A minibinder against a staphylococcal haloacid dehalogenase-like hydrolase

A tryptophan on a helix near the end of the target chain is the most distinctive residue of this site. The target is a haloacid dehalogenase-like hydrolase from Staphylococcus, possibly just one domain of it, and the binder has 73 residues. All structures and changes in binding described here were computed, and none was measured.

Target sequence: MHKYIKKIFISEETGYQKPNPEFFNYVFNDIGEDERQHSIIVGDSLTSDILGGINAGIATCWFNFRGFDHNPGIIPDYEINSWKQLNEIVR

Starting binder: NSEFSLFYRKRYVFIEKEGDGVTLFLRLGGFRSEEEKEIFVDGMAEIAEALQNGEISLEEAREAVEELLEELQ

Co-folded model of the target and the binder:
């Protein structure tokens, strides 16, 4: 059972790797597994943010502001290069 | 590198900054209207951009997110 809502992993998570599957499990255990379908991760790293989101079963948005090459093994649901584009993918 | 998560009325926000990278993890359901969703998403986009550009600190971003969520009550 989650003991704390607002800072789920702060005190014990120095060195916490993100996005960690246990973080997502922690959140969805607290708010309901049905909420996975309403969640999105937006991040710049394919190998941590996007892969972590794929493994967690949530929507993924690659923020490719540096113009990195795609990885055919890690396919985000969306790709943006400006934060203003975020509103376009969540309509 | 610092991070926070905020859970408020079934909305959650996770923000992390590492160098010039920003990660958001958001719940996008449960809005009372399209206007409420647009206000939230536009607000989060502005905060993320300011944080990435170094215009605000992570603590200032947390305060801005709290204000945004209170505005949507």
């Amino acid at each position: 059972m989650h003991k704390y809502i607002k800072k789920i992993f702060i005190s014990e998570e120095t060195g916490y790797q993100k996005p960690n599957p246990e973080f997502f499990n922690y959140v969805f255990n607290d708010i309901g597994e049905d909420e996975r379908q309403h969640s999105i991760i937006v991040g710049d790293s394919l190998t941590s943010d996007i892969l972590g989101g794929i493994n967690a079963g949530i929507a993924t948005c690659w923020f490719n502001f540096r113009g990195f090459d795609h990885n055919p093994g890690i396919i985000p649901d969306y790709e943006i290069n400006s934060w203003k584009q975020l509103n376009e993918i969540v309509r | 590198n610092s991070e926070f998560s905020l859970f408020y009325r079934k909305r959650y926000v996770f923000i992390e900054k590492e160098g010039d990278g920003v990660t958001l993890f958001l719940r996008l359901g449960g809005f009372r209207s399209e206007e409420e969703k647009e206000i939230f998403v536009d607000g989060m986009a502005e905060i993320a951009e300011a944080l990435q550009n170094g215009e605000i600190s992570l603590e200032e971003a947390r305060e801005a997110v709290e204000e945004l969520l209170e505005e949507l009550q």

In the starting model, the binder's second strand paired with the target's backbone at Ile40 and Val42, while its second helix lay against the target's Trp83, Leu86, Asn87 and Val90. Each round made one binder mutation in the current lead, the best design up to that point, and was compared with it.

Round 1. F25R, in the binder's second strand, made predicted binding weaker. Phe25 had rested among the target's Phe23, Phe24, Phe28, Ser39 and Ile58. Arginine still touched Phe23 and Phe24 and reached Ile41, but lost the rest. A flexible, charged side chain was probably a poor substitute for a ring in this largely nonpolar pocket.

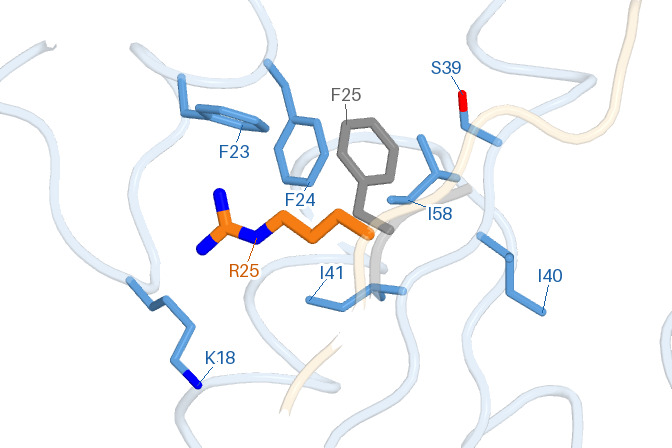
F25R near target Phe23, Phe24, Ile41 and Ile58, with the old side chain gray, the new one orange and target residues blue. The close-ups each come from a single predicted structure, whose polar contacts are dashed; a bond that most other predictions lack is treated as absent in the text.

Round 2. E49D, in the second helix, was predicted to be harmless. Both glutamate and the shorter aspartate lay against the target's Trp83, so the extra methylene seemed dispensable. With no gain, the starting design remained the current lead.

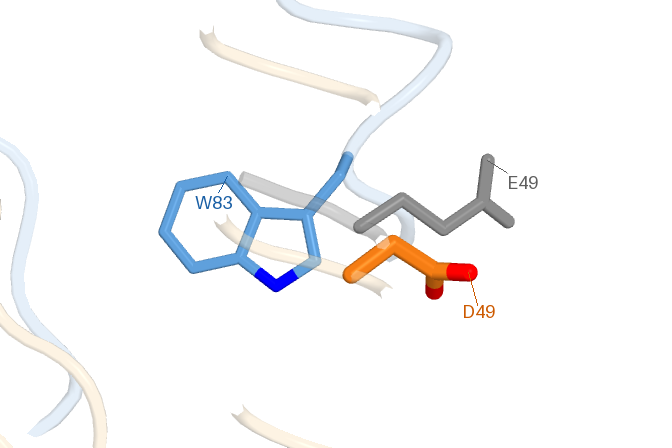
E49D beside target Trp83.

Round 3. With T23N, in the second strand, the modelled interaction got weaker. Thr23 had touched the target's Ile41 and Asp49 and hydrogen-bonded to the latter. Asparagine instead met Gly43 and bonded to the backbone of Asp44, while the binder's Tyr12 lost its hydrogen bond to target Ser39. The new bond apparently did not replace what threonine's hydroxyl and methyl had supplied.

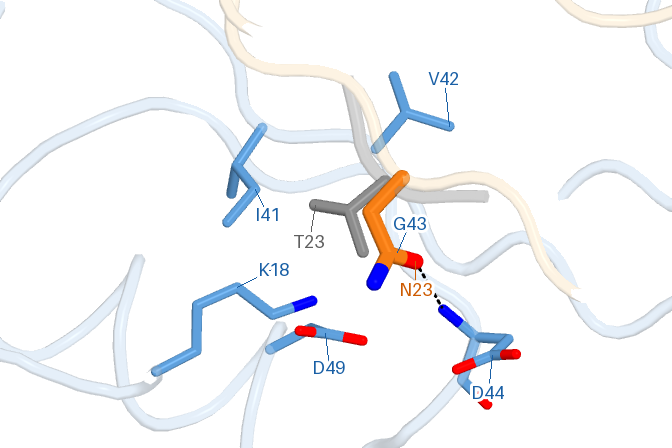
T23N among target Ile41, Gly43, Asp44 and Asp49.

Round 4. Y8L, in the first helix, ranked better and became the current lead. Neither side chain held a lasting contact with the target, so any benefit was presumably indirect. The binder's Tyr12 switched its hydrogen bond from target Ser39 to Asp30, and its Leu26 settled against target Ile40. At the target's Ile31, binder Arg27 gained contact as Phe7 lost it.

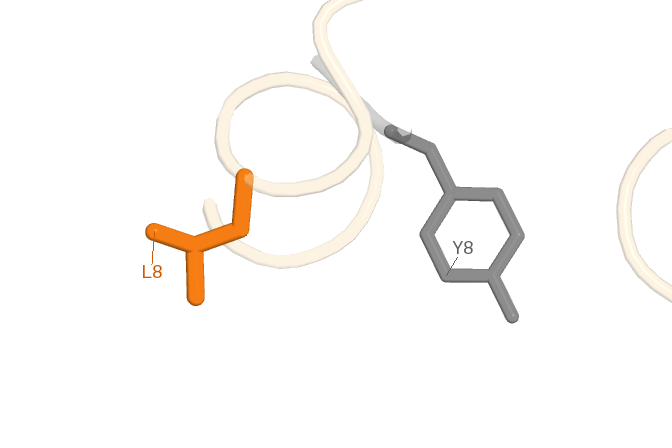
Y8L, with the old binder laid onto the new pose and no target residue close enough to draw.

Round 5. Predicted binding was far weaker after L24Y, in the second strand. Like leucine, tyrosine kept the backbone hydrogen bond to the target's Val42 and touched Trp83. The pose shifted, however, and the binder lost contacts with target Asp30, Pro19 and Lys18 while gaining others near His38, Asn87 and Val90. The larger ring may not have fitted beside Trp83 without displacing the binder.

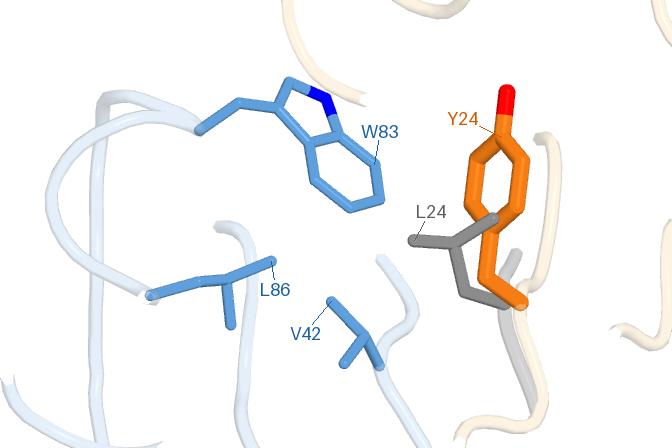
L24Y with target Val42, Trp83 and Leu86.

Round 6. L26E, further along that strand, ranked far worse. Leu26 had both hydrogen-bonded to the backbone of the target's Ile40 and leaned on that residue. With glutamate, no reliable bound arrangement emerged, so there were no new contacts to compare. The likely cost was burying a carboxylate against a nonpolar surface.

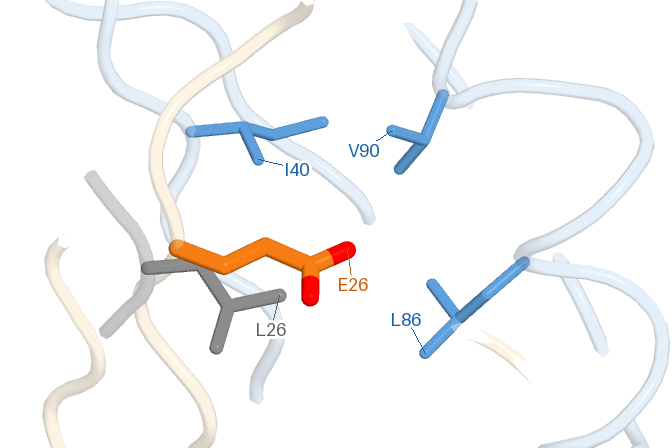
L26E near target Ile40, Leu86 and Val90.

Round 7. E3L, early in the first helix, left predicted binding about the same and was not kept. Neither residue engaged the target consistently. The binder's Lys10 gained a hydrogen bond to the backbone of target Asp30, without evident benefit.

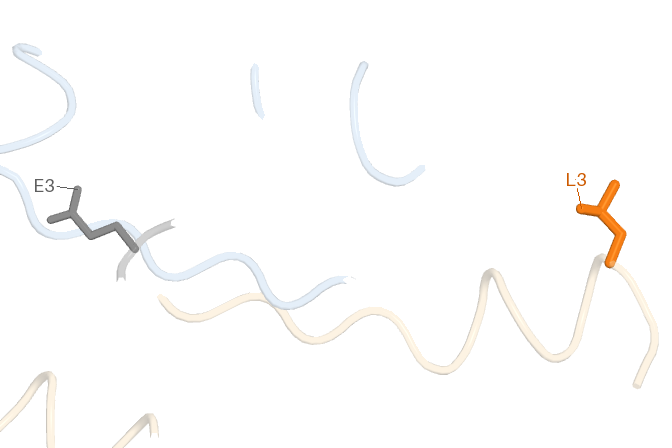
E3L, with the old binder overlaid on the new pose and no target residue near enough to show.

Round 8. G21P, at the start of the second strand, was predicted to be very harmful. Glycine had only grazed the target's Asp44 and Phe65, whereas proline pressed against both and against Phe63. The pose moved, the binder's Asp20 lost target Phe65 and its salt bridge to Arg66, and binder Glu18 lost its bridge to target Lys18. Proline's bulk and restricted backbone probably disturbed the turn leading into the strand.

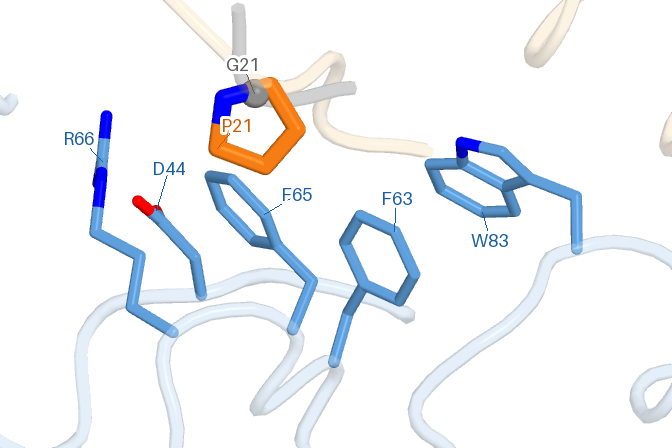
G21P among target Asp44, Phe63, Phe65 and Arg66.

Round 9. The modelled interaction was essentially unchanged by E18G, in the first strand. Glycine gave up the salt bridge from binder Glu18 to target Lys18, and binder Asp20 left target Phe65, while a bridge appeared between binder Glu38 and target Arg91. Either the original bridge was worth little or the new one offset its loss. The current lead stayed.

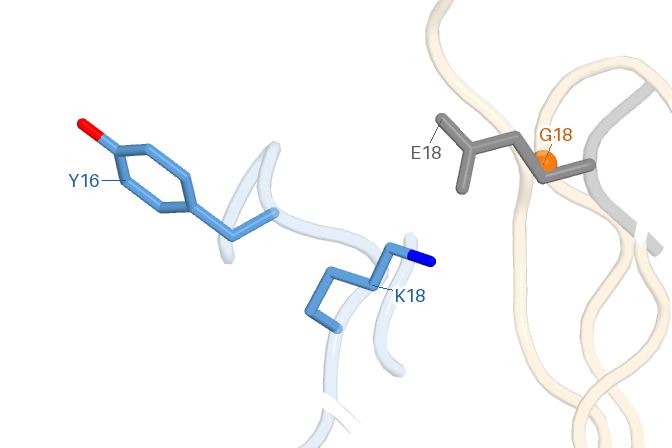
E18G near target Tyr16 and Lys18.

Round 10. Y12H, also in the first strand, ranked about level and was not adopted. Tyr12 had touched the target's Val27, Asp30 and Ile31 and hydrogen-bonded to Asp30. The smaller histidine kept only Ile31, in a shifted pose. This suggested that the Asp30 bond was not essential, and that it might not explain the gain from Y8L.

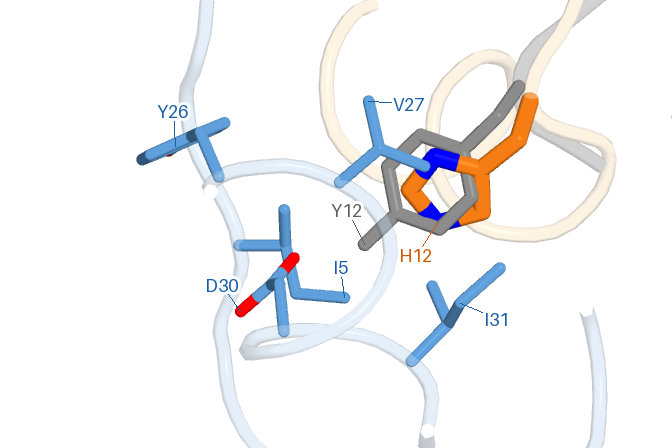
Y12H beside target Val27, Asp30 and Ile31.

Round 11. Q52I, in the second helix, made predicted binding much weaker. Gln52 had lain against the target's Phe63 and hydrogen-bonded to Trp83. Isoleucine, whose side chain cannot form such a bond, touched Phe65 instead. The binder shifted and lost contacts with target Asp30 and Pro19, suggesting that glutamine had helped to hold the pose.

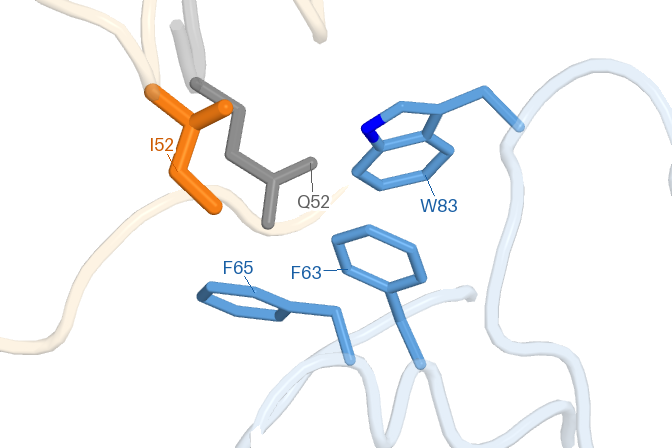
Q52I with target Phe63, Phe65 and Trp83.

Round 12. F7Y, in the first helix, made no real difference to predicted binding. Phe7 had no persistent target contact in the current lead, and tyrosine merely brushed the target's Tyr4 and Ile5. The binder's Tyr12 lost its bond to target Asp30, and its Arg27 left target Ile31, at no apparent cost. The mutation was not carried forward.

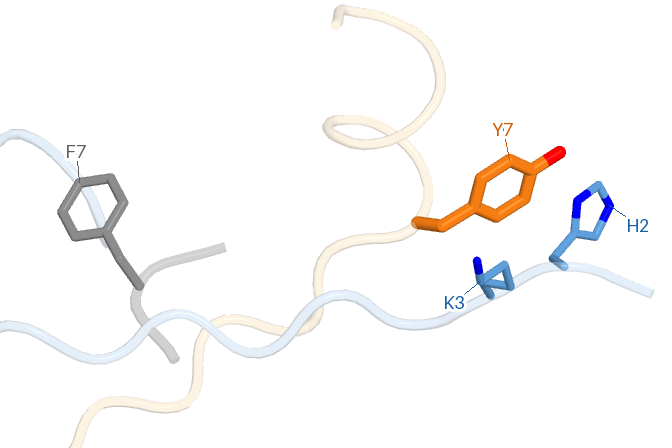
F7Y near target His2 and Lys3, with the old binder laid onto the new pose.

Round 13. T23S, in the second strand, ranked worse. Serine kept the hydrogen bond to the target's Asp49, but lost threonine's close fit against Ile41 and Asp49 and the bond it made to Lys18 in the current lead. Binder Glu18 also lost its salt bridge. Taken with T23N, this implied that the position needed threonine's branched shape as well as a hydroxyl.

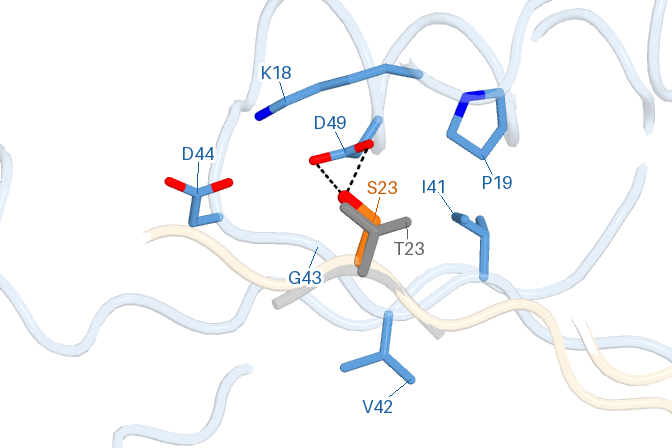
T23S among target Lys18, Pro19, Ile41 and Asp49.

Round 14. The modelled interaction got far weaker with Q52R, in the second helix. Arginine retained the target's Phe63 and added Phe65, but made no hydrogen bond to Trp83. As with isoleucine, the pose shifted and contacts with target Asp30 and Pro19 disappeared. Both replacements lacked glutamine's amide oxygen, a plausible acceptor for the tryptophan's ring NH.

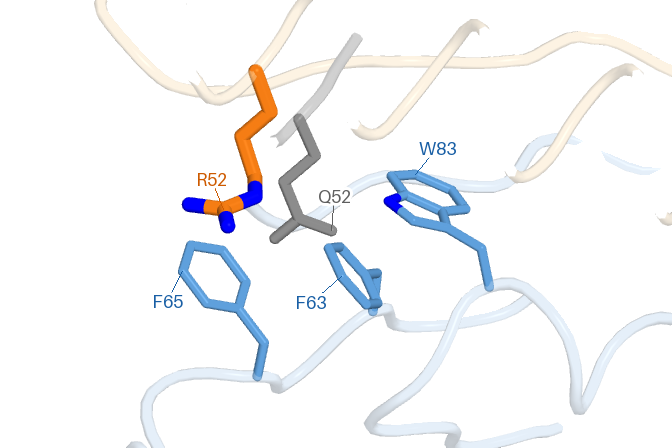
Q52R with target Phe63, Phe65 and Trp83.

Round 15. E49P, in the second helix, was predicted to be harmful. Proline still touched the target's Trp83, but contacts changed elsewhere: the binder's Tyr12 went back from target Asp30 to Ser39, and its Asp20 left target Phe65. Since aspartate had been tolerated here, the likelier cause was proline's missing backbone NH and the strain it puts on a helix.

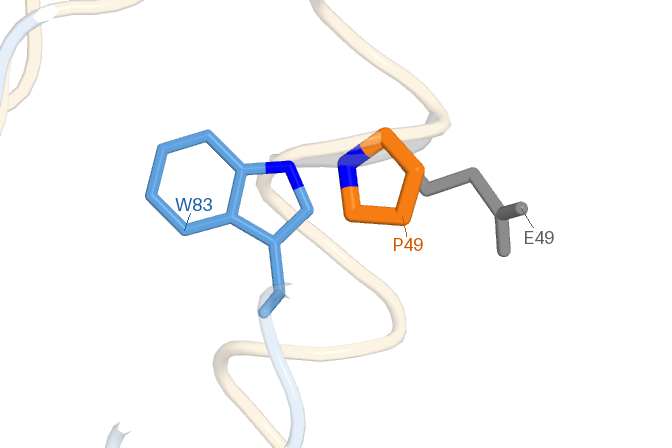
E49P beside target Trp83, with the old binder superposed on the new pose.

Round 16. Predicted binding was stronger with F7E, in the first helix, and this design became the current lead. Neither phenylalanine nor glutamate stayed in contact with the target, and nothing was gained or lost elsewhere, so the contacts did not explain the result. Glutamate may simply have suited this helix position better than either aromatic residue.

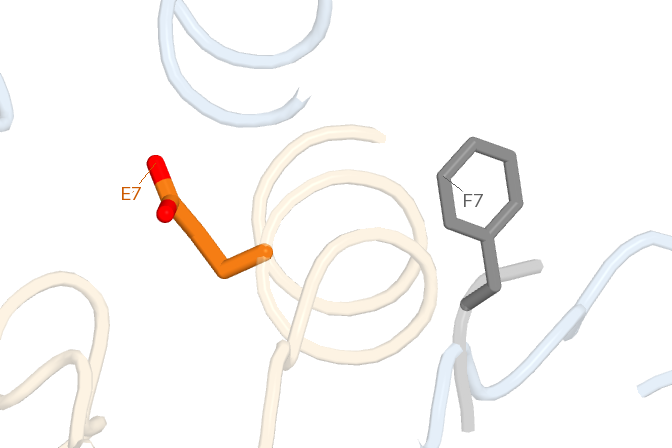
F7E, with the old binder laid onto the new pose and no target residue within drawing range.

Round 17. L58M, in the third helix, ranked about the same and was not kept. The binder's Leu58 had rested against the target's Ile10, Ser11 and Glu12, and methionine held none of these steadily. Meanwhile binder Arg27 gained contact with target Glu35, and binder Glu38 formed a salt bridge with target Arg91, which may have compensated.

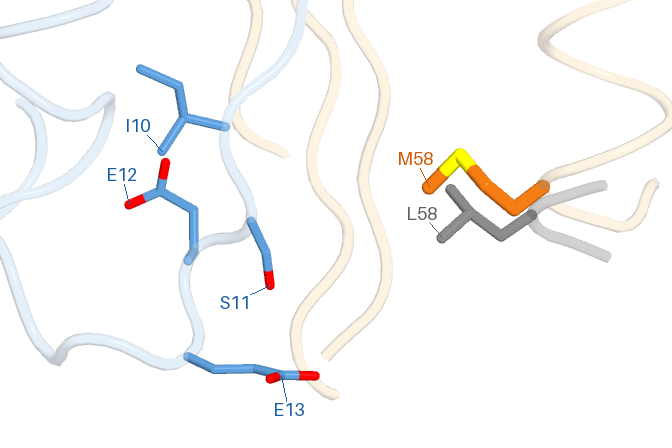
L58M near target Ile10, Ser11, Glu12 and Glu13.

The best design overall came from round 16 and carried Y8L and F7E. It ranked better than the start, and its interface was predicted with confidence. In that model, the binder's first strand also paired with the target's backbone from Lys7 to Ser11, and its third helix covered target Ile8 and Ile10.

Final binder: NSEFSLELRKRYVFIEKEGDGVTLFLRLGGFRSEEEKEIFVDGMAEIAEALQNGEISLEEAREAVEELLEELQ

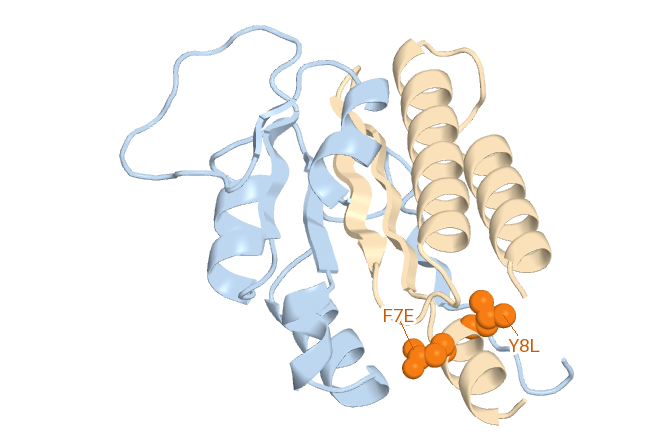
The whole final complex, with the target pale blue, the binder pale orange and the side chains that differ from the start as orange spheres.

The predictions favored a binder whose second strand paired with the target's His38 to Val42 segment and carried closely fitting side chains. These were Thr23, with a hydroxyl for target Asp49 and a methyl near Ile41; Leu24, compact and aliphatic beside target Trp83; Phe25, a ring for the pocket around target Phe23, Phe24 and Phe28; and Leu26, nonpolar against target Ile40. They also favored glycine over proline at binder position 21, and an amide at position 52 that could hydrogen-bond to target Trp83.

The models argued against charge at binder positions 25 and 26, a bulky ring at 24, serine or asparagine at 23, isoleucine or arginine at 52, and proline within the second helix at 49. Binder positions 3, 12, 18 and 58 tolerated the replacements tried, and 49 accepted either acid. Both predicted gains came from replacing aromatic residues at binder positions 7 and 8 that had no lasting target contact at the time, so the models favored keeping the central contacts intact and tuning the helix nearby.